The target is pseudouridine synthase, with this sequence: MKVDPGVNRICVDGREVILPRENTSVLLYKPKGYVSTVRDPQGRPKVTDLVQLPGVRLFPVGRLDYMTSGLIILTNDGELAELMTHPRYGIWKTYHALVAGKPTSAALQQMRRGVPLPEGRSAPAKVRLLAVLSGGRSLLEISIREGKKRQVRKMCSYVGHPVIELKRTRIAFLGLHGLRPGEYRFLSRIEVERLKKLAKRKQES

The starting antibody Fv, numbered sequentially along each chain, is: VH: QVQLVQSGAEVKKPGASVKVSCKAFGYNFLEGDIHWVRQAPGQGLEWVGWIDGFKGRTRYAQKFQGRVTMTRDTSISTAYMELSRLRSDDTAVYYCARGEQDEPYGFDSWGQGTMVTVSS VL: DIQMTQSPSSVSASVGDRVTIACQASQYIKKDLNWYQQRPGKAPQLLIYAANNLQSGVPSRFSGSGSGTDFTLTINSLQPEDFATYYCQQSYDSPFTFGGGTKLEIK

A model of the two together, with the target as the first chain:
Amino acid sequence: MKVDPGVNRICVDGREVILPRENTSVLLYKPKGYVSTVRDPQGRPKVTDLVQLPGVRLFPVGRLDYMTSGLIILTNDGELAELMTHPRYGIWKTYHALVAGKPTSAALQQMRRGVPLPEGRSAPAKVRLLAVLSGGRSLLEISIREGKKRQVRKMCSYVGHPVIELKRTRIAFLGLHGLRPGEYRFLSRIEVERLKKLAKRKQES
Amino acid sequence: QVQLVQSGAEVKKPGASVKVSCKAFGYNFLEGDIHWVRQAPGQGLEWVGWIDGFKGRTRYAQKFQGRVTMTRDTSISTAYMELSRLRSDDTAVYYCARGEQDEPYGFDSWGQGTMVTVSS
Amino acid sequence: DIQMTQSPSSVSASVGDRVTIACQASQYIKKDLNWYQQRPGKAPQLLIYAANNLQSGVPSRFSGSGSGTDFTLTINSLQPEDFATYYCQQSYDSPFTFGGGTKLEIK
């Protein structure tokens, strides 16, 4: 049996074929220059183009911007997609943001408390300065539990430190480990159920 | 403080080519798309095409396919539109405009326009 | 190509009036519809995006509504600076086509 518990293995005409008996979910390391939609009016490459599974149609869970890299889930499980994306469920997502300049402690605290955005004030966030780099740049770790449009980029711009590069390094307990840009892995049934449980825990409050 | 600044007016004869430039300021050029829109005197707006700031991918309206080429130079944050085999009905103001990469939003910043006159 | 039909092609109105401009797409476009204002001799300016979202800096007397194929721009209590030409534009599928325009003139 392969690592993915959501499929069965059978042979047809002497060839092994995987037939899904359950929902299929994958964790993809999205490269820059891919859109996170099933359709793009401009005809750009889509994240679904990177995950070609015979007999399985997946859609992206949430969105990463065209120029943002990092983790995105693709699934055919509508419940998982709803639980991971709707703001009321509050799933933490963590980013590494390469920003211009060196944020002061005050700037970091402002982002932690929330900043005004066009879509409304951002909710409290986790923010750490990971490194100060050459060329007047800094690396921040930023965790948010909502998904306002371009939120991390707008938060950083508001405090005077625009984002140069952005990568989503974590969705809840899921990390980048073992993945290179453009690669994906299956999510196990245990991982999917753990994600659903995390989302439902927020709902109980 | 996004600003798009276009090259100056051009007068061309039929059969010639024109190349219009559009220099971007106040944002990361790689994170925006440039659309080209023209307007013949007294007429409405017509979408010509689009170029992606990051990869330089293009798409053109069918009517211009084969006559238009859009390019960009990321080192100077500049997009170009070249229209060849000009005809009198190509006389128009040509605008560049910034488009959003991630959502079907409108063009939120426009260049001042470049008048291209095609006459014998 | 998606055709965009605006009506009326022109409107005469007075300061303080309420004006409604219609835009119809030849096929379903969700809410992927934008509105622009163009003053004589100037570049167009974005007013409304995604059918009903007011662009930053645009007065609240402008509003947009609609979904699918039928969309409306409404201008409440016209001001002297509102006399211009208005265009709708779909951003659902390329080519990103514009309506024919509506010229708003002072009565």

All structures and changes in binding described here are computational predictions, not laboratory measurements.

## Step 1: Light Phe96

What happens when light phenylalanine 96, in CDR-L3, is changed to tryptophan?

The modelled interface improves greatly, and this variant becomes the template for further mutations. Light Phe96 packs against target Pro41 and Gln42, whereas the larger tryptophan only grazes them. Elsewhere, heavy Asp102 gains a backbone hydrogen bond to target Arg63. The local contacts do not explain the gain, so the indole may act indirectly, by adjusting how the neighboring loops sit.

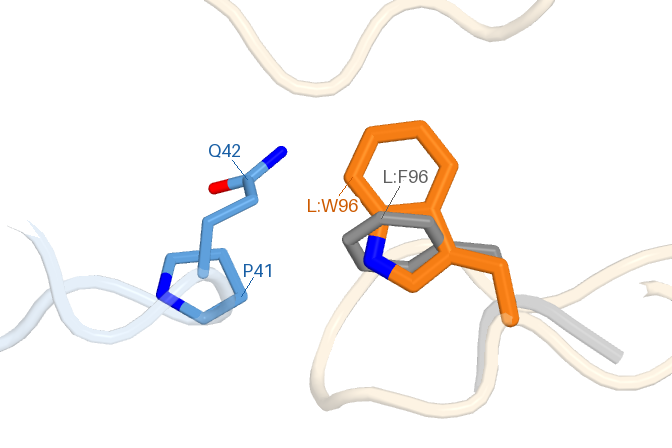
Light phenylalanine 96 to tryptophan, with the old side chain in gray, the new one in orange, and target Pro41 and Gln42 in blue. In every panel, a dashed line is a polar contact in that particular model; the text follows the consensus of the predictions, so the two can differ.

## Step 2: Light Asp93

How does the template respond to light aspartate 93 to serine, in the same loop?

This mutation is predicted to impair binding severely and is dropped. Light Asp93 forms a salt bridge with target Arg39, and with serine the model cannot place the antibody reliably. A neutral hydroxyl cannot replace an ion pair, so the lost charge is a likely cause.

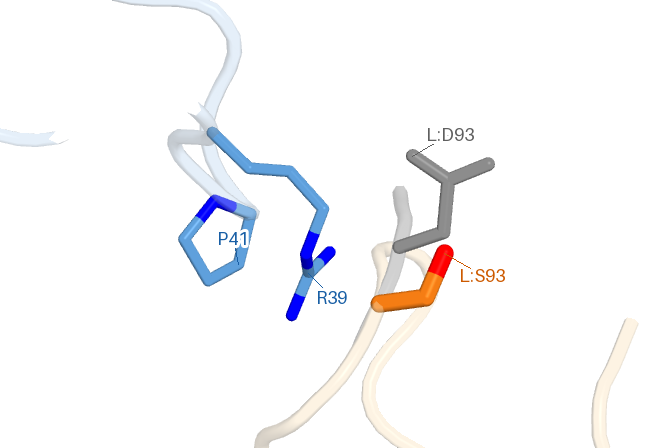
Light aspartate 93 to serine, shown with target Arg39 and Pro41.

## Step 3: Heavy Gln101

In CDR-H3, what is the effect of heavy glutamine 101 to tryptophan?

The calculation strongly disfavors it, and glutamine stays. Heavy Gln101 makes a backbone hydrogen bond to target Arg44 and rests against target Tyr66. The variant has no dependable binding geometry, perhaps because a rigid indole cannot fit where the flexible, polar glutamine lies.

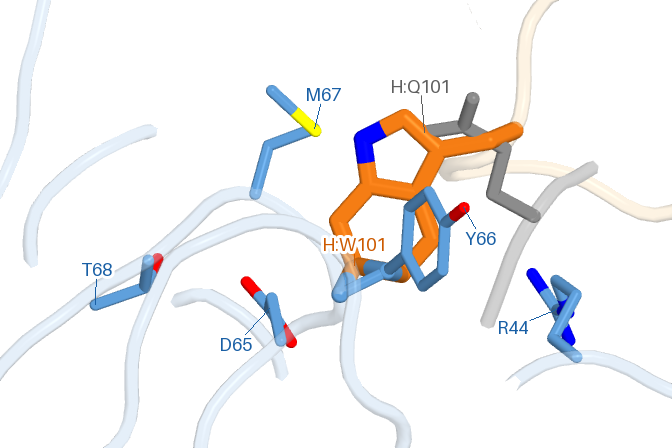
Heavy glutamine 101 to tryptophan, shown with target Arg44, Asp65, Tyr66, Met67 and Thr68.

## Step 4: Heavy Phe54

What follows from changing heavy phenylalanine 54 to leucine in CDR-H2?

By the model, the antibody is far less likely to bind, so the template is unchanged. The ring of heavy Phe54 lies against target Lys32, Gly33, Tyr66 and Met67. With leucine, no convincing complex emerges. Hydrophobicity alone seems insufficient for this patch, which may need the broad, flat face of an aromatic ring.

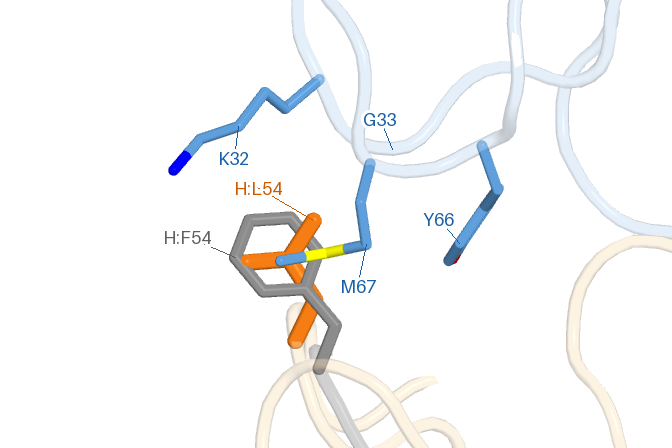
Heavy phenylalanine 54 to leucine, with target Lys32, Gly33, Tyr66 and Met67.

## Step 5: Heavy Asp33

What does heavy aspartate 33 to glycine do in CDR-H1?

The modelled interface deteriorates sharply, and the mutation is discarded. In the template, heavy Asp33 only brushes target Arg44, and glycine makes no consistent contact. Yet the whole antibody shifts. Heavy Glu31 loses its salt bridge to target Arg153, heavy Trp50 its packing on target Gln42, and heavy Asp52 its packing on target Tyr66.

New contacts from heavy His35, heavy Arg59 and light Trp96, to target Gln42, Gly43 and Pro41 respectively, apparently do not compensate. The aspartate may help hold its neighbors in position, a job for which flexible glycine is poorly suited.

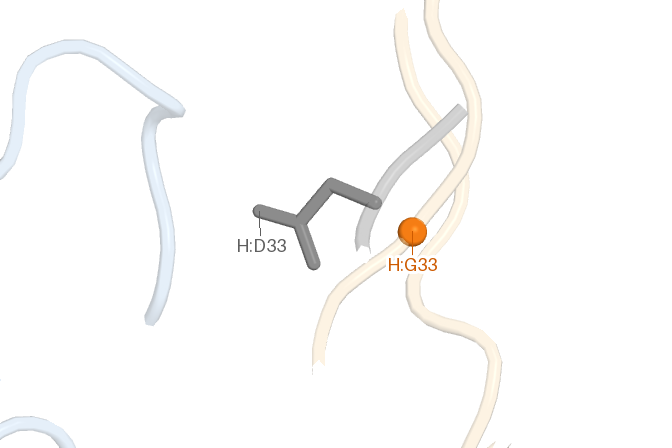
Heavy aspartate 33 to glycine, with the old binder superimposed on the new pose and no target residue near enough to draw.

## Step 6: Heavy Asp33 again

And what of heavy aspartate 33 to tyrosine?

Tyrosine is strongly disfavored by the calculation too, so aspartate remains. The slight contact with target Arg44 gives way to a complex that cannot be modelled with confidence. Since both removing and enlarging the side chain fare badly, this position may need the aspartate's compact size, its charge, or both.

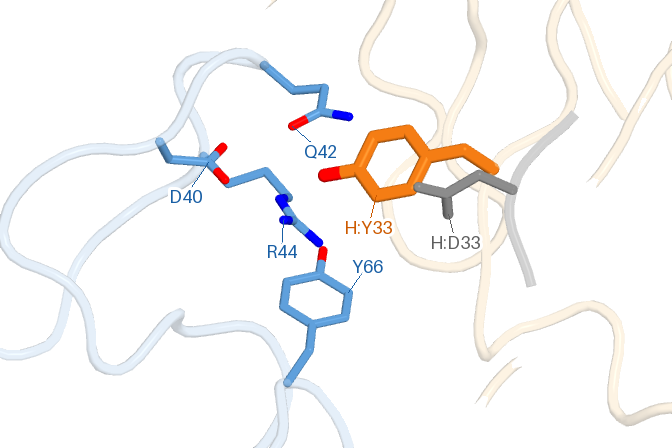
Heavy aspartate 33 to tyrosine, overlaid on the template's pose, with target Asp40, Gln42, Arg44 and Tyr66.

## Step 7: Heavy Glu103 and light Trp96

How do heavy glutamate 103 to aspartate, in CDR-H3, and light tryptophan 96 to tyrosine fare together?

The pair is predicted to impair binding greatly, and neither is kept. Heavy Glu103 forms a salt bridge with target Arg63 and packs against target Lys149, while the shorter aspartate forms salt bridges with both. Light Tyr96 packs against target Pro41 and Gln42, which tryptophan only skims, and heavy Asp33 gains a hydrogen bond to that same glutamine.

These contacts look favorable and do not account for the result. Nor can the loss be assigned to either mutation alone.

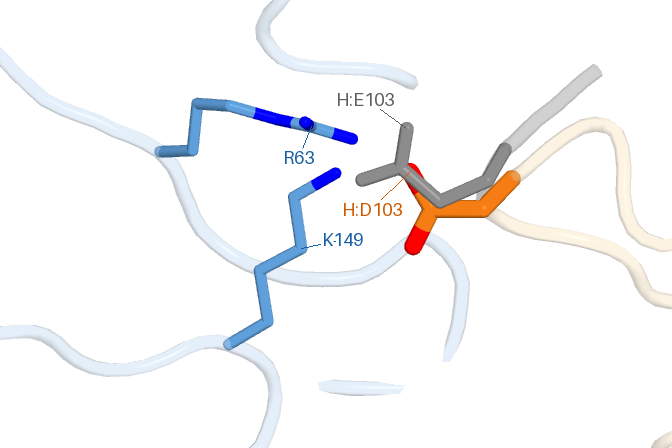
Heavy glutamate 103 to aspartate, beside target Arg63 and Lys149.

## Step 8: Heavy Gln101 and light Ser91

What results from combining heavy glutamine 101 to asparagine with light serine 91 to alanine in CDR-L3?

This variant is much less likely to bind, by the model, and is set aside. In the template, heavy Gln101 engages target Arg44 and Tyr66, while light Ser91 just reaches target Pro41. The variant has no reliable placement. Asparagine keeps the amide but may be too short to pack as glutamine does, although the missing serine hydroxyl could also matter.

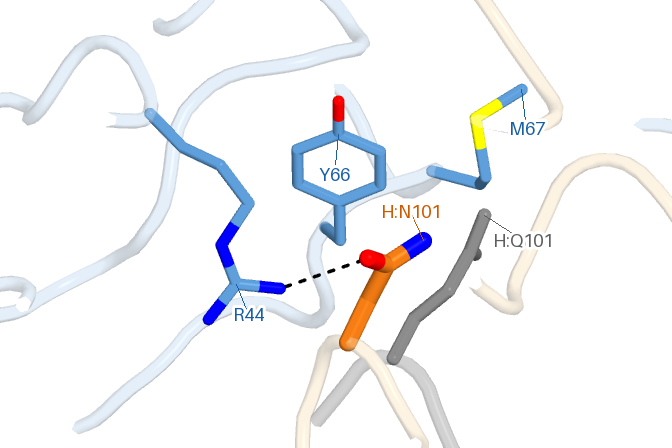
Heavy glutamine 101 to asparagine, with target Arg44, Tyr66 and Met67.

## Step 9: Heavy Asp52 and Tyr105

What if heavy aspartate 52 to serine, in CDR-H2, accompanies heavy tyrosine 105 to arginine, in CDR-H3?

The modelled interface deteriorates markedly, and the template stands. Heavy Asp52 hydrogen bonds to target Tyr66 and packs against it, whereas serine hardly reaches it. Heavy Tyr105 grazes target Lys149, and arginine puts a positive charge beside that lysine. Heavy Glu103 also loses its hold on target Arg63 and Lys149, though light Trp96 gains packing on target Pro41 and Gln42. Both the lost hydrogen bond and charge repulsion are plausible causes.

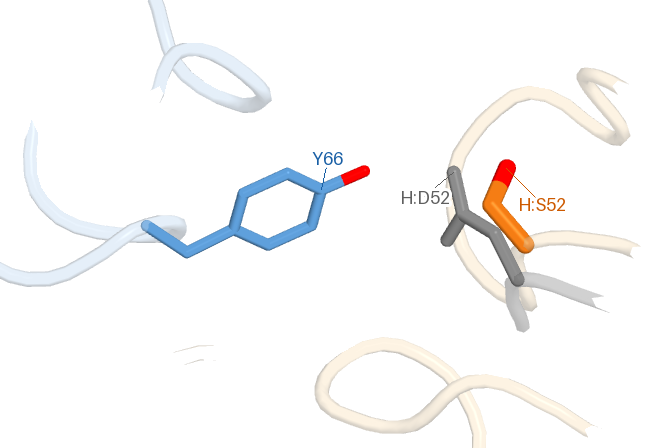
Heavy aspartate 52 to serine, next to target Tyr66.

## Step 10: Heavy Asp52 and Asp102

How does the model treat heavy aspartate 52 to tyrosine together with heavy aspartate 102 to histidine?

The combination is heavily disfavored by the calculation and is not adopted. Heavy Asp102, in CDR-H3, forms a salt bridge with target Arg150 and backbone-mediated hydrogen bonds with target Arg63 and Tyr66. It also lies against target Asp65 despite their like charges.

No trustworthy complex is found for the variant. Histidine would give up the salt bridge, and heavy Tyr52 might crowd target Tyr66 where aspartate hydrogen bonds to it, but the effects cannot be separated.

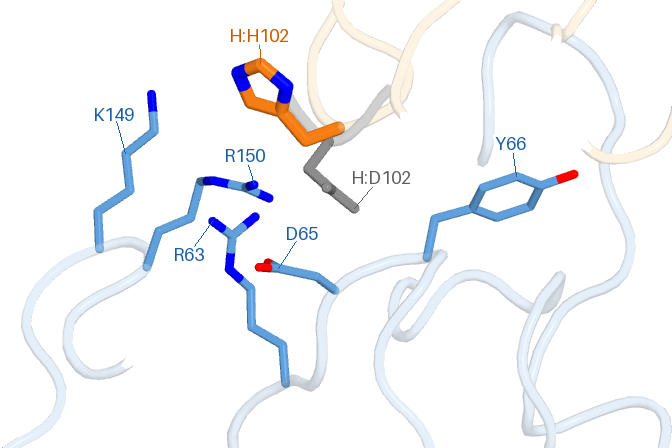
Heavy aspartate 102 to histidine, overlaid on the template's pose, with target Arg63, Asp65, Tyr66, Lys149 and Arg150.

## Step 11: Light Ser94

Back in CDR-L3, what comes of light serine 94 to valine?

Valine is predicted to impair binding substantially, so serine is retained. Light Ser94 has glancing contact with target Pro41 and Gln42, and valine keeps only the touch on the proline. Light Trp96 gains packing on target Gln42, while heavy Glu103 loses its packing on target Lys149. These small changes hardly explain so large an effect, though a branched, nonpolar residue might alter the loop's shape.

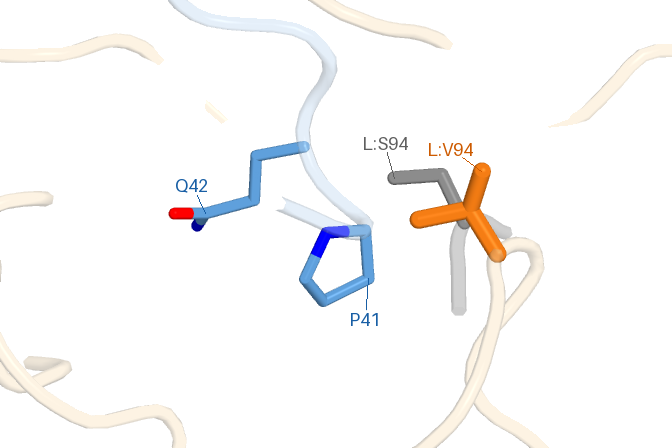
Light serine 94 to valine, with target Pro41 and Gln42.

## Step 12: Heavy Asp52

What does heavy aspartate 52 to leucine do on its own?

It makes the antibody far less likely to bind, by the model, and is rejected. Leucine resembles aspartate in shape but cannot supply its hydrogen bond to target Tyr66, and the variant's position on the target is uncertain. This single mutation suggests that the carboxylate matters, consistent with the paired mutations that put serine or tyrosine here.

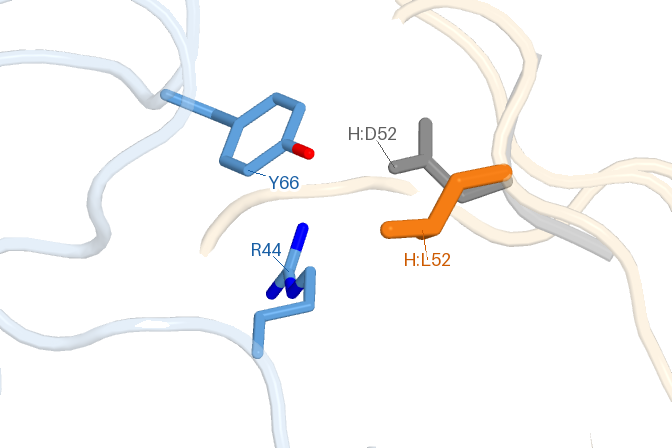
Heavy aspartate 52 to leucine, with target Arg44 and Tyr66.

## Step 13: Heavy Trp50

How does heavy tryptophan 50 to tyrosine, in CDR-H2, affect the complex?

The calculation disfavors it by a wide margin, leaving tryptophan in place. Heavy Trp50 packs against target Gln42 and Arg44, whose flat amide and guanidinium groups can suit a broad ring. With tyrosine the model settles on no clear arrangement, possibly because the smaller ring cannot span these residues.

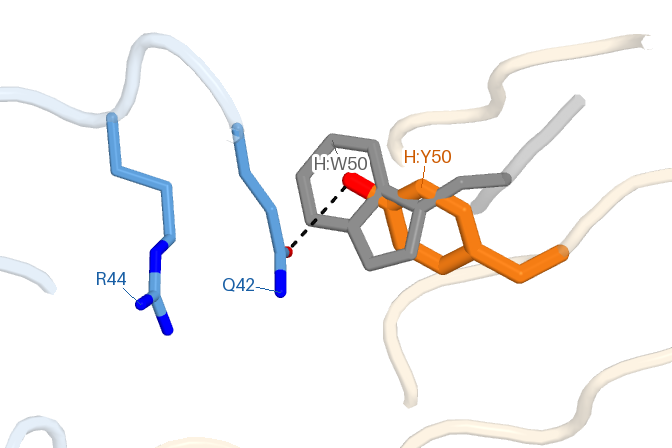
Heavy tryptophan 50 to tyrosine, beside target Gln42 and Arg44.

## Step 14: Heavy Tyr105

What is the result of heavy tyrosine 105 to methionine?

The modelled interface deteriorates greatly, and tyrosine stays. Its faint contact with target Lys149 disappears, as methionine finds no lasting partner on the target. Heavy Phe54 also stops packing against target Tyr66, while light Trp96 gains packing on target Gln42. The ring of heavy Tyr105 may support the shape of the binding site, which would also fit the result with arginine.

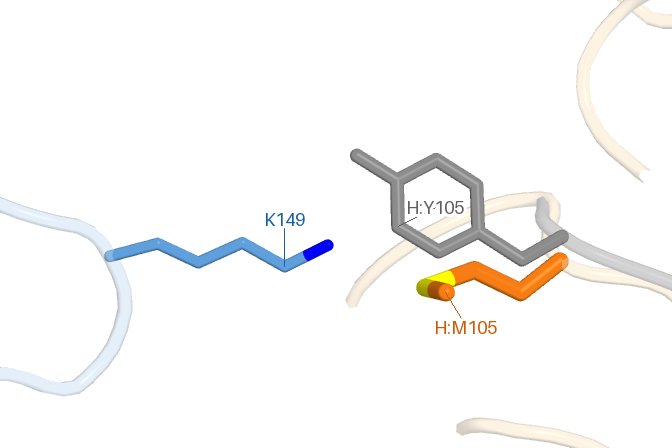
Heavy tyrosine 105 to methionine, with target Lys149.

## Step 15: Heavy Leu30 and Glu100

What happens with heavy leucine 30 to isoleucine, in CDR-H1, plus heavy glutamate 100 to aspartate, in CDR-H3?

Together they are predicted to improve binding, and both enter the template. Heavy Leu30 only skims target Met67, whereas isoleucine packs against it. Heavy Glu100 forms a salt bridge with target Lys149, but the shorter aspartate has no stable target contact. Heavy Arg59 also gains packing on target Gln42. Better hydrophobic fit may outweigh the lost ion pair, or aspartate may suit its loop better, so neither mutation can take the credit alone.

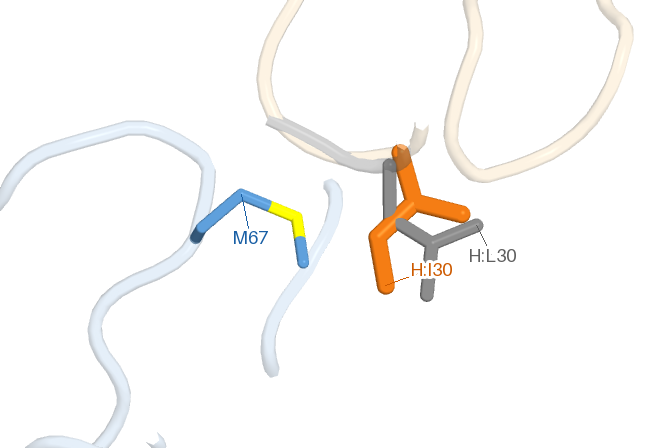
Heavy leucine 30 to isoleucine, next to target Met67.

## What the target wants

The best design comes from step 15 and carries light phenylalanine 96 to tryptophan, heavy leucine 30 to isoleucine and heavy glutamate 100 to aspartate. The calculation strongly favors it over the start, with moderate confidence in its predicted interface.

Its sequence is: VH: QVQLVQSGAEVKKPGASVKVSCKAFGYNFIEGDIHWVRQAPGQGLEWVGWIDGFKGRTRYAQKFQGRVTMTRDTSISTAYMELSRLRSDDTAVYYCARGDQDEPYGFDSWGQGTMVTVSS VL: DIQMTQSPSSVSASVGDRVTIACQASQYIKKDLNWYQQRPGKAPQLLIYAANNLQSGVPSRFSGSGSGTDFTLTINSLQPEDFATYYCQQSYDSPWTFGGGTKLEIK

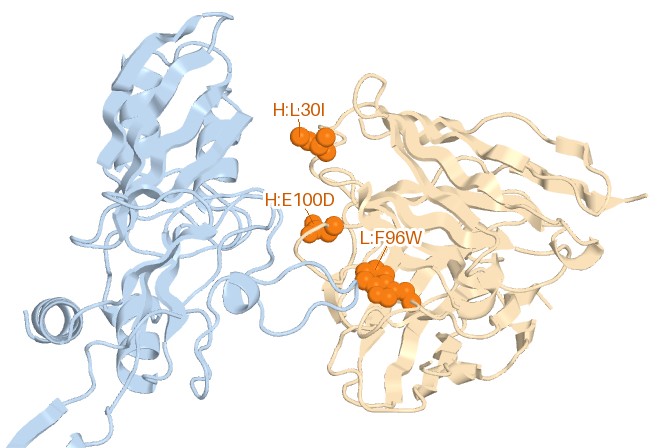
The whole final complex, with the target in pale blue, the binder in pale orange, and side chains that differ from the start as orange spheres.

The predictions favor acidic side chains facing this largely basic, loop-rich site. Heavy Glu31 pairs with target Arg153, heavy Asp102 with target Arg150, heavy Glu103 with target Arg63 and Lys149, and light Asp93 with target Arg39.

They also favor broad rings and well-fitted hydrophobic groups: heavy Trp50 against target Gln42 and Arg44, light Tyr92 against target Arg39, and heavy Phe54 and Ile30 around target Met67. Target Tyr66 is best served by polar partners at heavy Asp52 and Gln101 alongside the ring of heavy Phe54. Heavy Tyr105 hydrogen bonds to target Lys149 in the final model, while heavy Arg57 and Arg59 meet the target loop running from Pro41 to Pro45.

The models argue against neutralizing the interface acids, shrinking the rings at heavy positions 50 and 54, or adding bulk at heavy positions 33 and 101, and probably against placing positive charge near target Lys149. They also favor keeping light Trp96, light Ser94 and heavy Asp33, where slight direct contact conceals a large predicted cost of replacement.